# Mutating a minibinder against the ribonuclease P protein

The binder covered a patch of the ribonuclease P protein component from Actinomycetota where a helix runs beside the strands of a β-sheet. This surface mixes aromatic and aliphatic side chains with many lysines and arginines.

Target sequence: MQKILRLTKKSDFQETYHKGMASKNKFMVLIALKKENSGKTRVGYSLSKRLGTAVERNRTKRLLREVFKSKETKVKRGYDILIVARLPIKGKSFVETRDALVDVLKRAGLEEI

Starting binder, 63 residues: SPEFKSLRFTYKNRFYIIVYSDKEDPEVFVVIDNDDEPEFLEVEDPEILEIGFKLLEEFLAKQ

Structure prediction before any mutation:
């Protein structure tokens, strides 16, 4: 069982969005960069100030983080992933957010079977 | 197989990403890199959209 690590360094964000493969749905854009020689996946989050107050944005970020860690979310190893939250995700429940993440992972070819 | 693909371009010192597929209209995002975390904004400016869509058309025509 692999933990999902956090992507936090500015340079790692930049490498991911400059080089990664992008996918999208109504709720988010997912950008993923394969990391050779890594057995781990790291996830970073981009939340525009249009998504609300700092409190609201932090809630959305925490929710995405918890959804990514849930047993129902199976992600391939060895990627740096940037999740760009889109406005329609604002105020969504855990289940709605999970379904949105699973959908975009499937579109990106990152769902682990 | 991934459903979506992307094309990147720079215009007037800003970085853009076009996310596209064969089933949905392409969308263009600008990346704002002045914060700890990058901000992505959906582009609505017709001039930038025209540039991006022209670049995408040219790219696809070469495949």
């Amino acid at each position: 069982m692999q933990k999902i690590l956090r992507l936090t360094k500015k340079s790692d964000f930049q490498e991911t969005y400059h080089k990664g493969m992008a996918s999208k749905n109504k709720f988010m854009v997912l950008i993923a960069l394969k990391k050779e020689n890594s057995g781990k996946t790291r996830v970073g989050y981009s939340l525009s100030k249009r998504l609300g107050t700092a409190v609201e944005r932090n809630r959305t970020k925490r929710l995405l983080r918890e959804v990514f860690k849930s047993k129902e979310t199976k992600v391939k190893r060895g990627y740096d992933i940037l999740i760009v939250a889109r406005l329609p995700i604002k105020g969504k429940s855990f289940v709605e957010t999970r379904d949105a993440l699973v959908d975009v992972l499937k579109r990106a070819g990152l769902e682990e079977i | 197989s991934p459903e979506f693909k992307s094309l990147r371009f720079t215009y007037k010192n800003r970085f853009y990403i076009i996310v596209y597929s064969d089933k949905e209209d392409p969308e263009v995002f600008v990346v704002i890199d002045n914060d700890d975390e990058p901000e992505f904004l959906e582009v609505e400016d017709p001039e930038i959209l025209e540039i991006g869509f022209k670049l995408l058309e040219e790219f696809l025509a070469k495949q």

All structures and binding outcomes here were computed, and none was measured. Each candidate was made from the incumbent, the best design up to that point, and compared with it.

## R8E

The model judged this candidate far less likely to bind than the starting design. Binder R8, on the first strand, had hydrogen-bonded to the backbone of target Y17, H18 and G20 while resting against H18. Glutamate kept only the H18 contact, and binder F4 shifted from target K24 to M21. Arginine can donate hydrogen bonds to the carbonyls exposed at the end of a helix and glutamate cannot, which probably explains the loss.

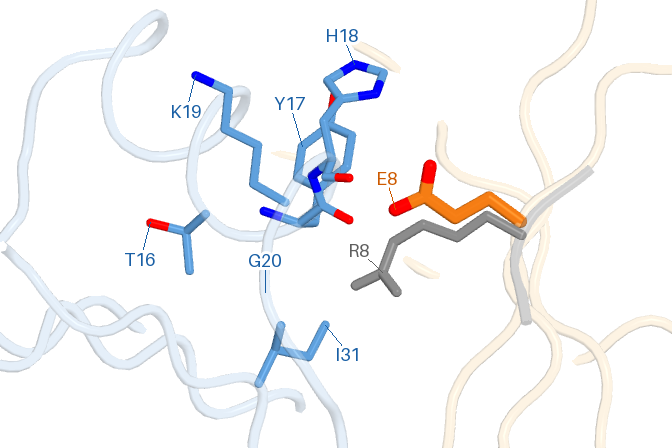
Binder R8E with target Y17, H18, G20 and their neighbours, showing the old side chain in gray, the new one in orange and the target's residues in blue. Here and below, any dashes link polar atoms that lie close in one sampled model; the text goes by what most predictions agree on, which may be fewer bonds.

## E3R

Predicted affinity stayed about the same, and the starting design remained the incumbent. Binder E3, in a loop, had only grazed target R107, and arginine found no lasting partner. There was apparently little for the charge reversal to disrupt.

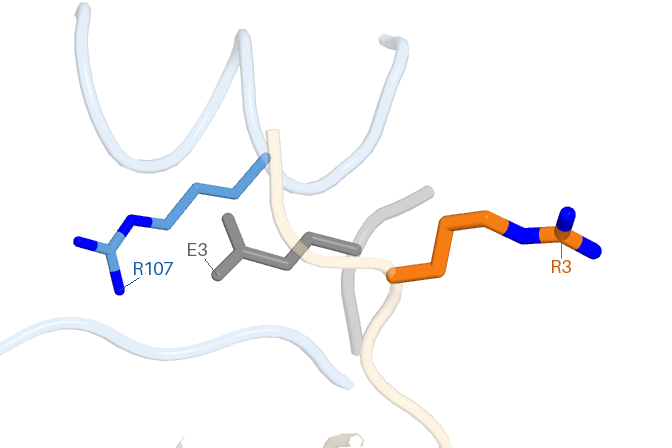
Binder E3R with target R107.

## D25P

This candidate was more likely to bind, by the model, and became the incumbent. Aspartate and proline at this binder loop position both just brushed target K24, so the contacts did not explain the gain. Proline restricts the backbone and may have steadied the loop between the second and third strands.

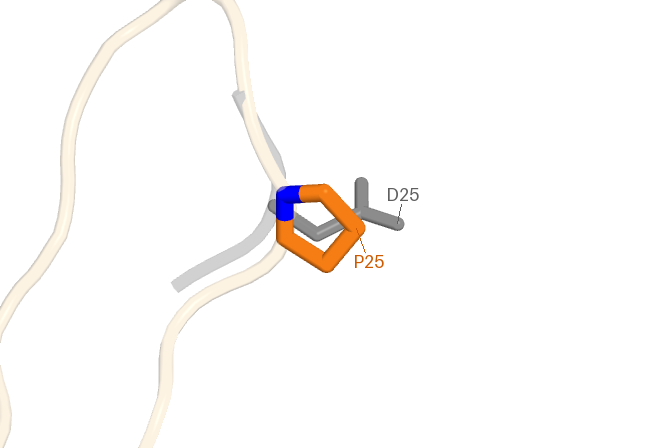
Binder D25P, with no target residue close enough to be drawn.

## E27W

A large drop in affinity was expected, and the mutation was dropped. Binder E27, on the third strand, had formed salt bridges with target K24 and R86. Tryptophan lay against both but could not pair with their charges. Binder P2 also lost touch with target M21, and binder E37 lost a salt bridge to target R6. Bulk seemed a poor substitute for a carboxylate between these basic residues.

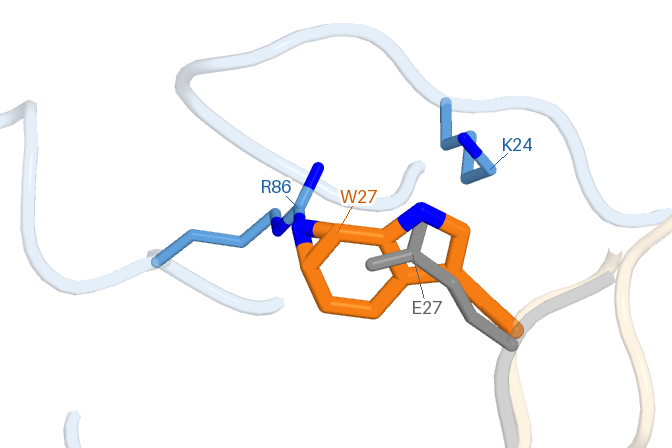
Binder E27W with target K24 and R86.

## F29Y

Tyrosine made the design less likely to bind in the model and was not kept. Like F29 on the binder's third strand, it rested against target V29, so the contacts offered no clear cause. The added hydroxyl may have been awkward to accommodate in a nonpolar spot.

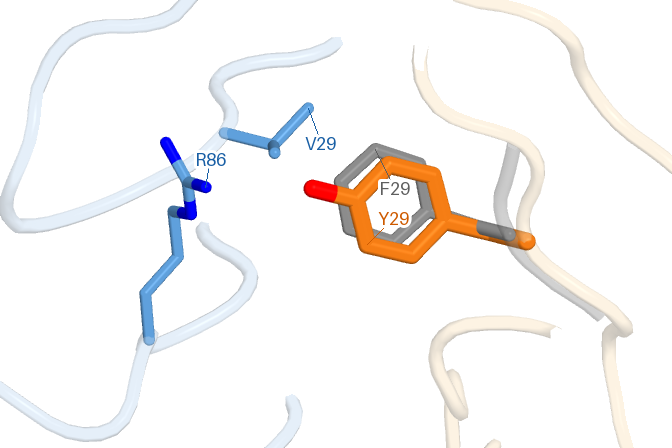
Binder F29Y with target V29 and R86.

## F29N

Asparagine was expected to reduce affinity sharply, so F29 stayed. The small polar side chain made no persistent contact with the target, and the salt bridge from binder E42 to target R86 disappeared too. Together with tyrosine, this suggested that target V29 needed a large, fully nonpolar partner.

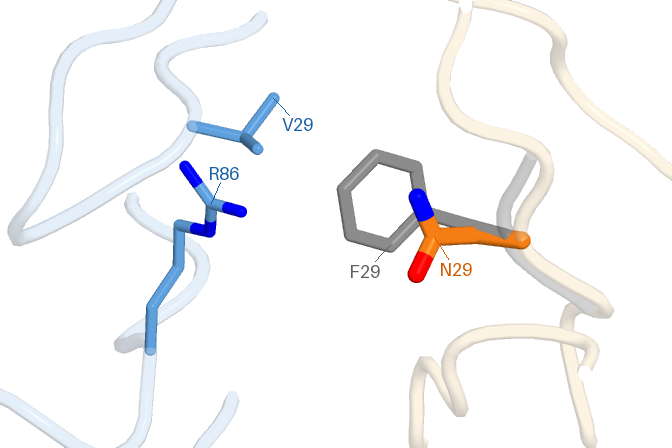
Binder F29N with target V29 and R86.

## E39K

By the model, this candidate was less likely to bind, and it was set aside. Binder E39, on the fourth strand, had leaned on target S48 and hydrogen-bonded to the backbone of K49. Lysine merely skimmed target S46 and L47. Elsewhere, binder D33 gained contact with target Y17, while binder E37 lost its salt bridge to R6. A positive charge was probably unwelcome near target K49 and R50.

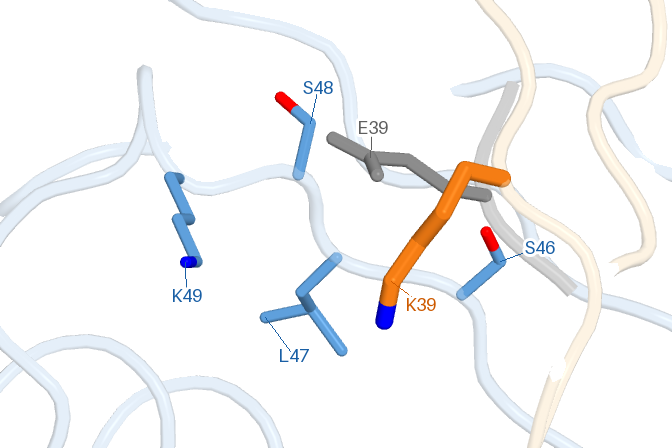
Binder E39K with target S46, L47, S48 and K49.

## L41M

The predicted likelihood of binding was essentially unchanged, and the incumbent stood. Binder L41, on the fourth strand, had lain against target R50, which methionine touched only lightly. That contact appeared to contribute little.

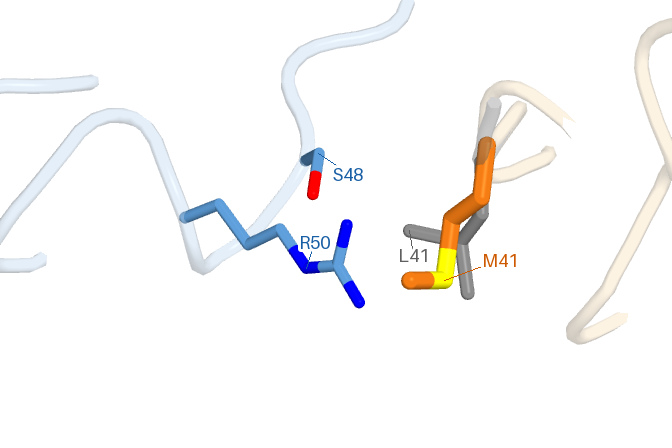
Binder L41M with target S48 and R50.

## E39R

Arginine was expected to reduce affinity and was not carried forward. It gave up the hydrogen bond to target K49 and only grazed S46 and S48. Binder D33 again met target Y17, and binder E37 lost contact with both R6 and F13. The similar results for lysine and arginine supported the idea that this basic stretch of the target disfavored another positive charge.

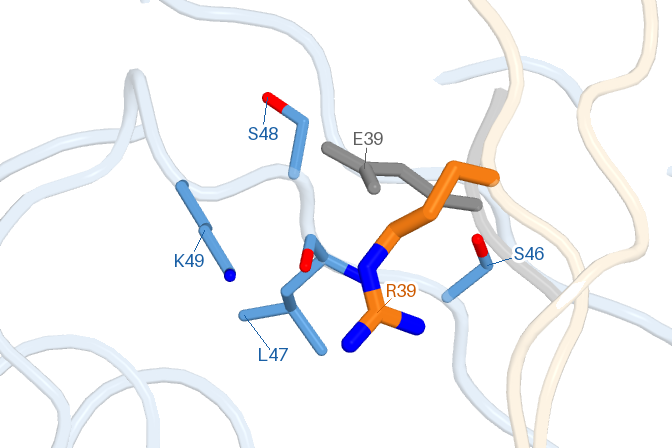
Binder E39R with target S46, L47, S48 and K49.

## F15T

The candidate was much less likely to bind, according to the model, and was discarded. Binder F15, on the second strand, had nestled against Y17 and H18 of the target helix. Threonine scarcely reached Y17. Although it suits a strand, it was probably too small to cover these rings.

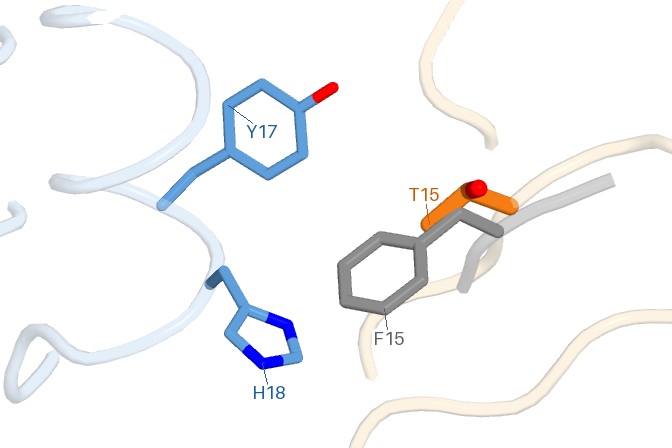
Binder F15T with target Y17 and H18.

## L41E

No real change in affinity was expected, so L41 remained. Glutamate kept the contact with target R50 and added a salt bridge to it, plus a hydrogen bond to S48. However, binder E39 lost its hydrogen bond to the backbone of target K49. The new interactions may have merely offset that loss and the cost of shedding water.

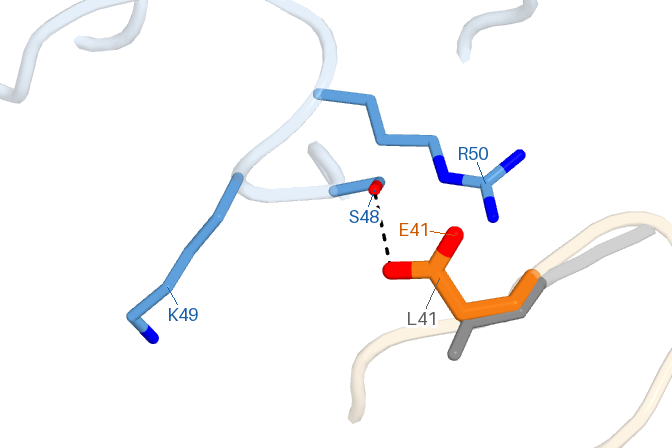
Binder L41E with target S48, K49 and R50.

## L41D

The model rated this candidate about as likely to bind as the incumbent, which stayed in place. The shorter acid hydrogen-bonded to target S48 but left R50, and binder E39 again lost its bond to target K49. Trading these contacts seemed to matter little.

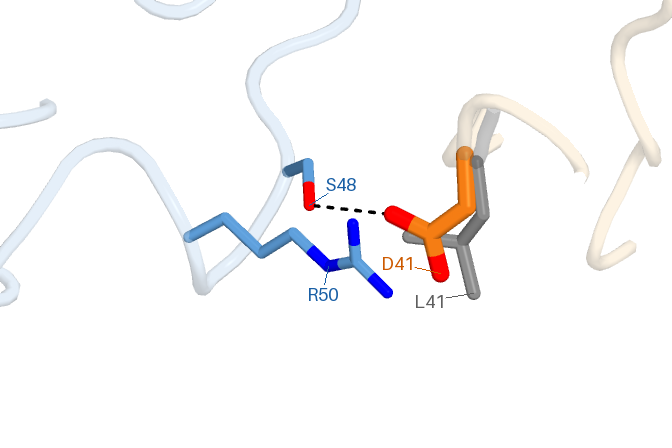
Binder L41D with target S48 and R50.

## P38E

Predicted affinity fell, and the mutation was not adopted. Binder P38, in the loop before the fourth strand, had sat against target F13 and Y17. Glutamate preserved the backbone hydrogen bond to target S46 and the Y17 contact, but left F13, reached K10 and hydrogen-bonded to Q14 and Y17. Binder D33 lost its own bonds to Q14 and Y17 and formed a salt bridge with K10, while binder I17 parted from target Y17. Glutamate thus seemed to take over its neighbour's partners while sacrificing proline's nonpolar fit and rigidity.

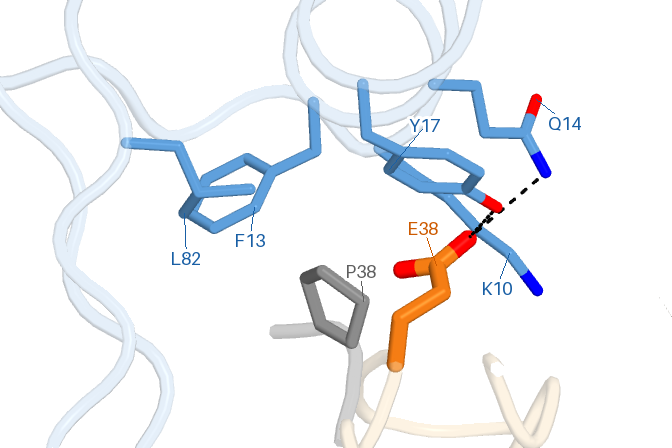
Binder P38E with target K10, F13, Q14, Y17 and L82.

## L41H

Histidine left the modelled likelihood of binding about where it was and was not retained. It lost target R50 and only brushed S48. The salt bridge from binder E37 to target R6 and the hydrogen bond from binder E39 to target K49 also went. Neither looked essential, which made charge or the lost S48 contact a likelier explanation for the E39 results.

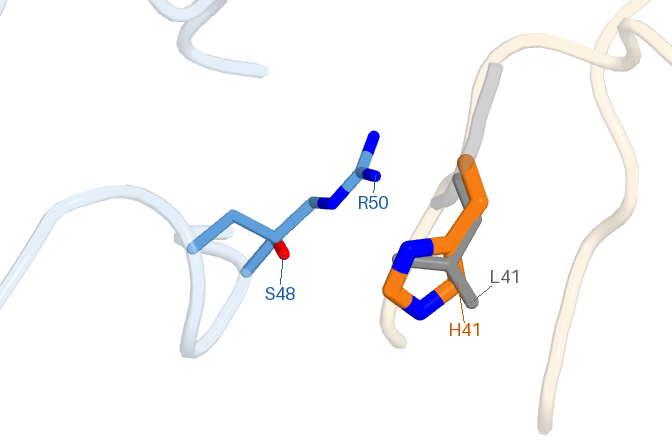
Binder L41H with target S48 and R50.

## E37I

This mutation was expected to enhance affinity and joined D25P in the incumbent. Binder E37, a loop residue, had formed salt bridges with target R6 and K61 and touched F13. Isoleucine gave up the bridges and settled against F13 and S46. Binder V19 gained contact with target S23 and binder D33 with target Y17, although binder I17 lost Y17. Nonpolar cover for F13 was apparently worth more than the charge pairs, perhaps because water competed for them.

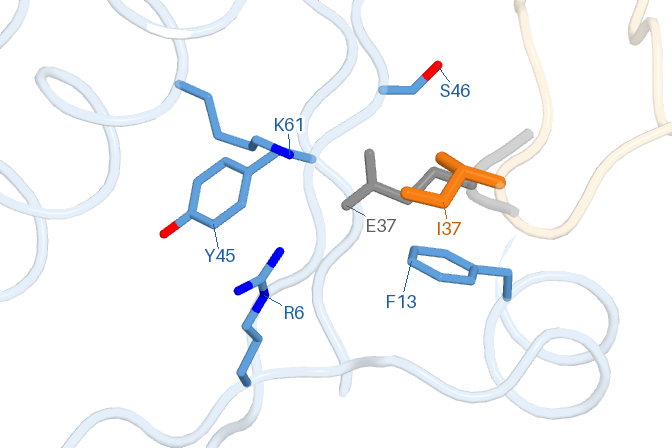
Binder E37I with target R6, F13, Y45, S46 and K61.

## V19I

With isoleucine the design was more likely to bind, by the model, and it replaced the incumbent. Binder V19, on the second strand, had touched target A22, S23 and K24. Isoleucine exchanged S23 for V29, and binder F29 gained contact with target R86. The extra carbon probably filled nonpolar space while preserving the β-branched shape that suits a strand.

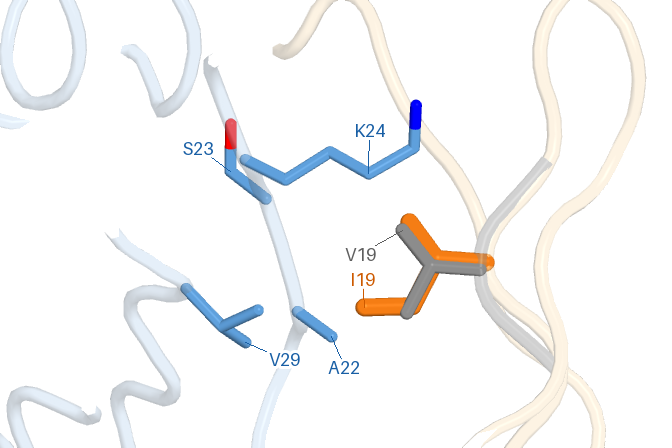
Binder V19I with target A22, S23, K24 and V29.

## The resulting design

The best design overall carried V19I/D25P/E37I. The model found it far more likely to bind than the starting design and was confident in its interface.

Final binder: SPEFKSLRFTYKNRFYIIIYSDKEPPEVFVVIDNDDIPEFLEVEDPEILEIGFKLLEEFLAKQ

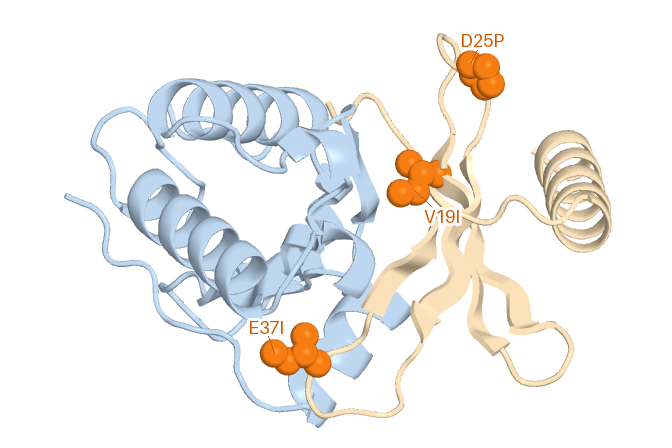
The final complex, with the target in pale blue, the binder in pale orange and the side chains that differ from the start as orange spheres.

## What the target wants from a binder

The predictions favored nonpolar side chains over the target's helix and sheet: binder F15 against Y17 and H18, I19 and F29 around V29, and I37 and P38 against F13. Binder F40 lay among target Y17, I31, L82 and V84, but was never varied. Proline was preferred at binder position 25, possibly for its rigidity.

The favored charges were specific to each site: binder R8 for the target backbone at the end of the helix, E27 between target K24 and R86, and E39 beside target S48 and K49. Binder position 41 tolerated every replacement tried, and position 3 accepted a charge reversal.

The predictions argued against reversing the charge at binder positions 8 or 39, trading E27 for a bulky neutral ring, shrinking F15, or adding polarity at 29 or 38. Extra salt bridges alone did not improve predicted binding, whereas better nonpolar contact with target F13 and V29 accompanied gains.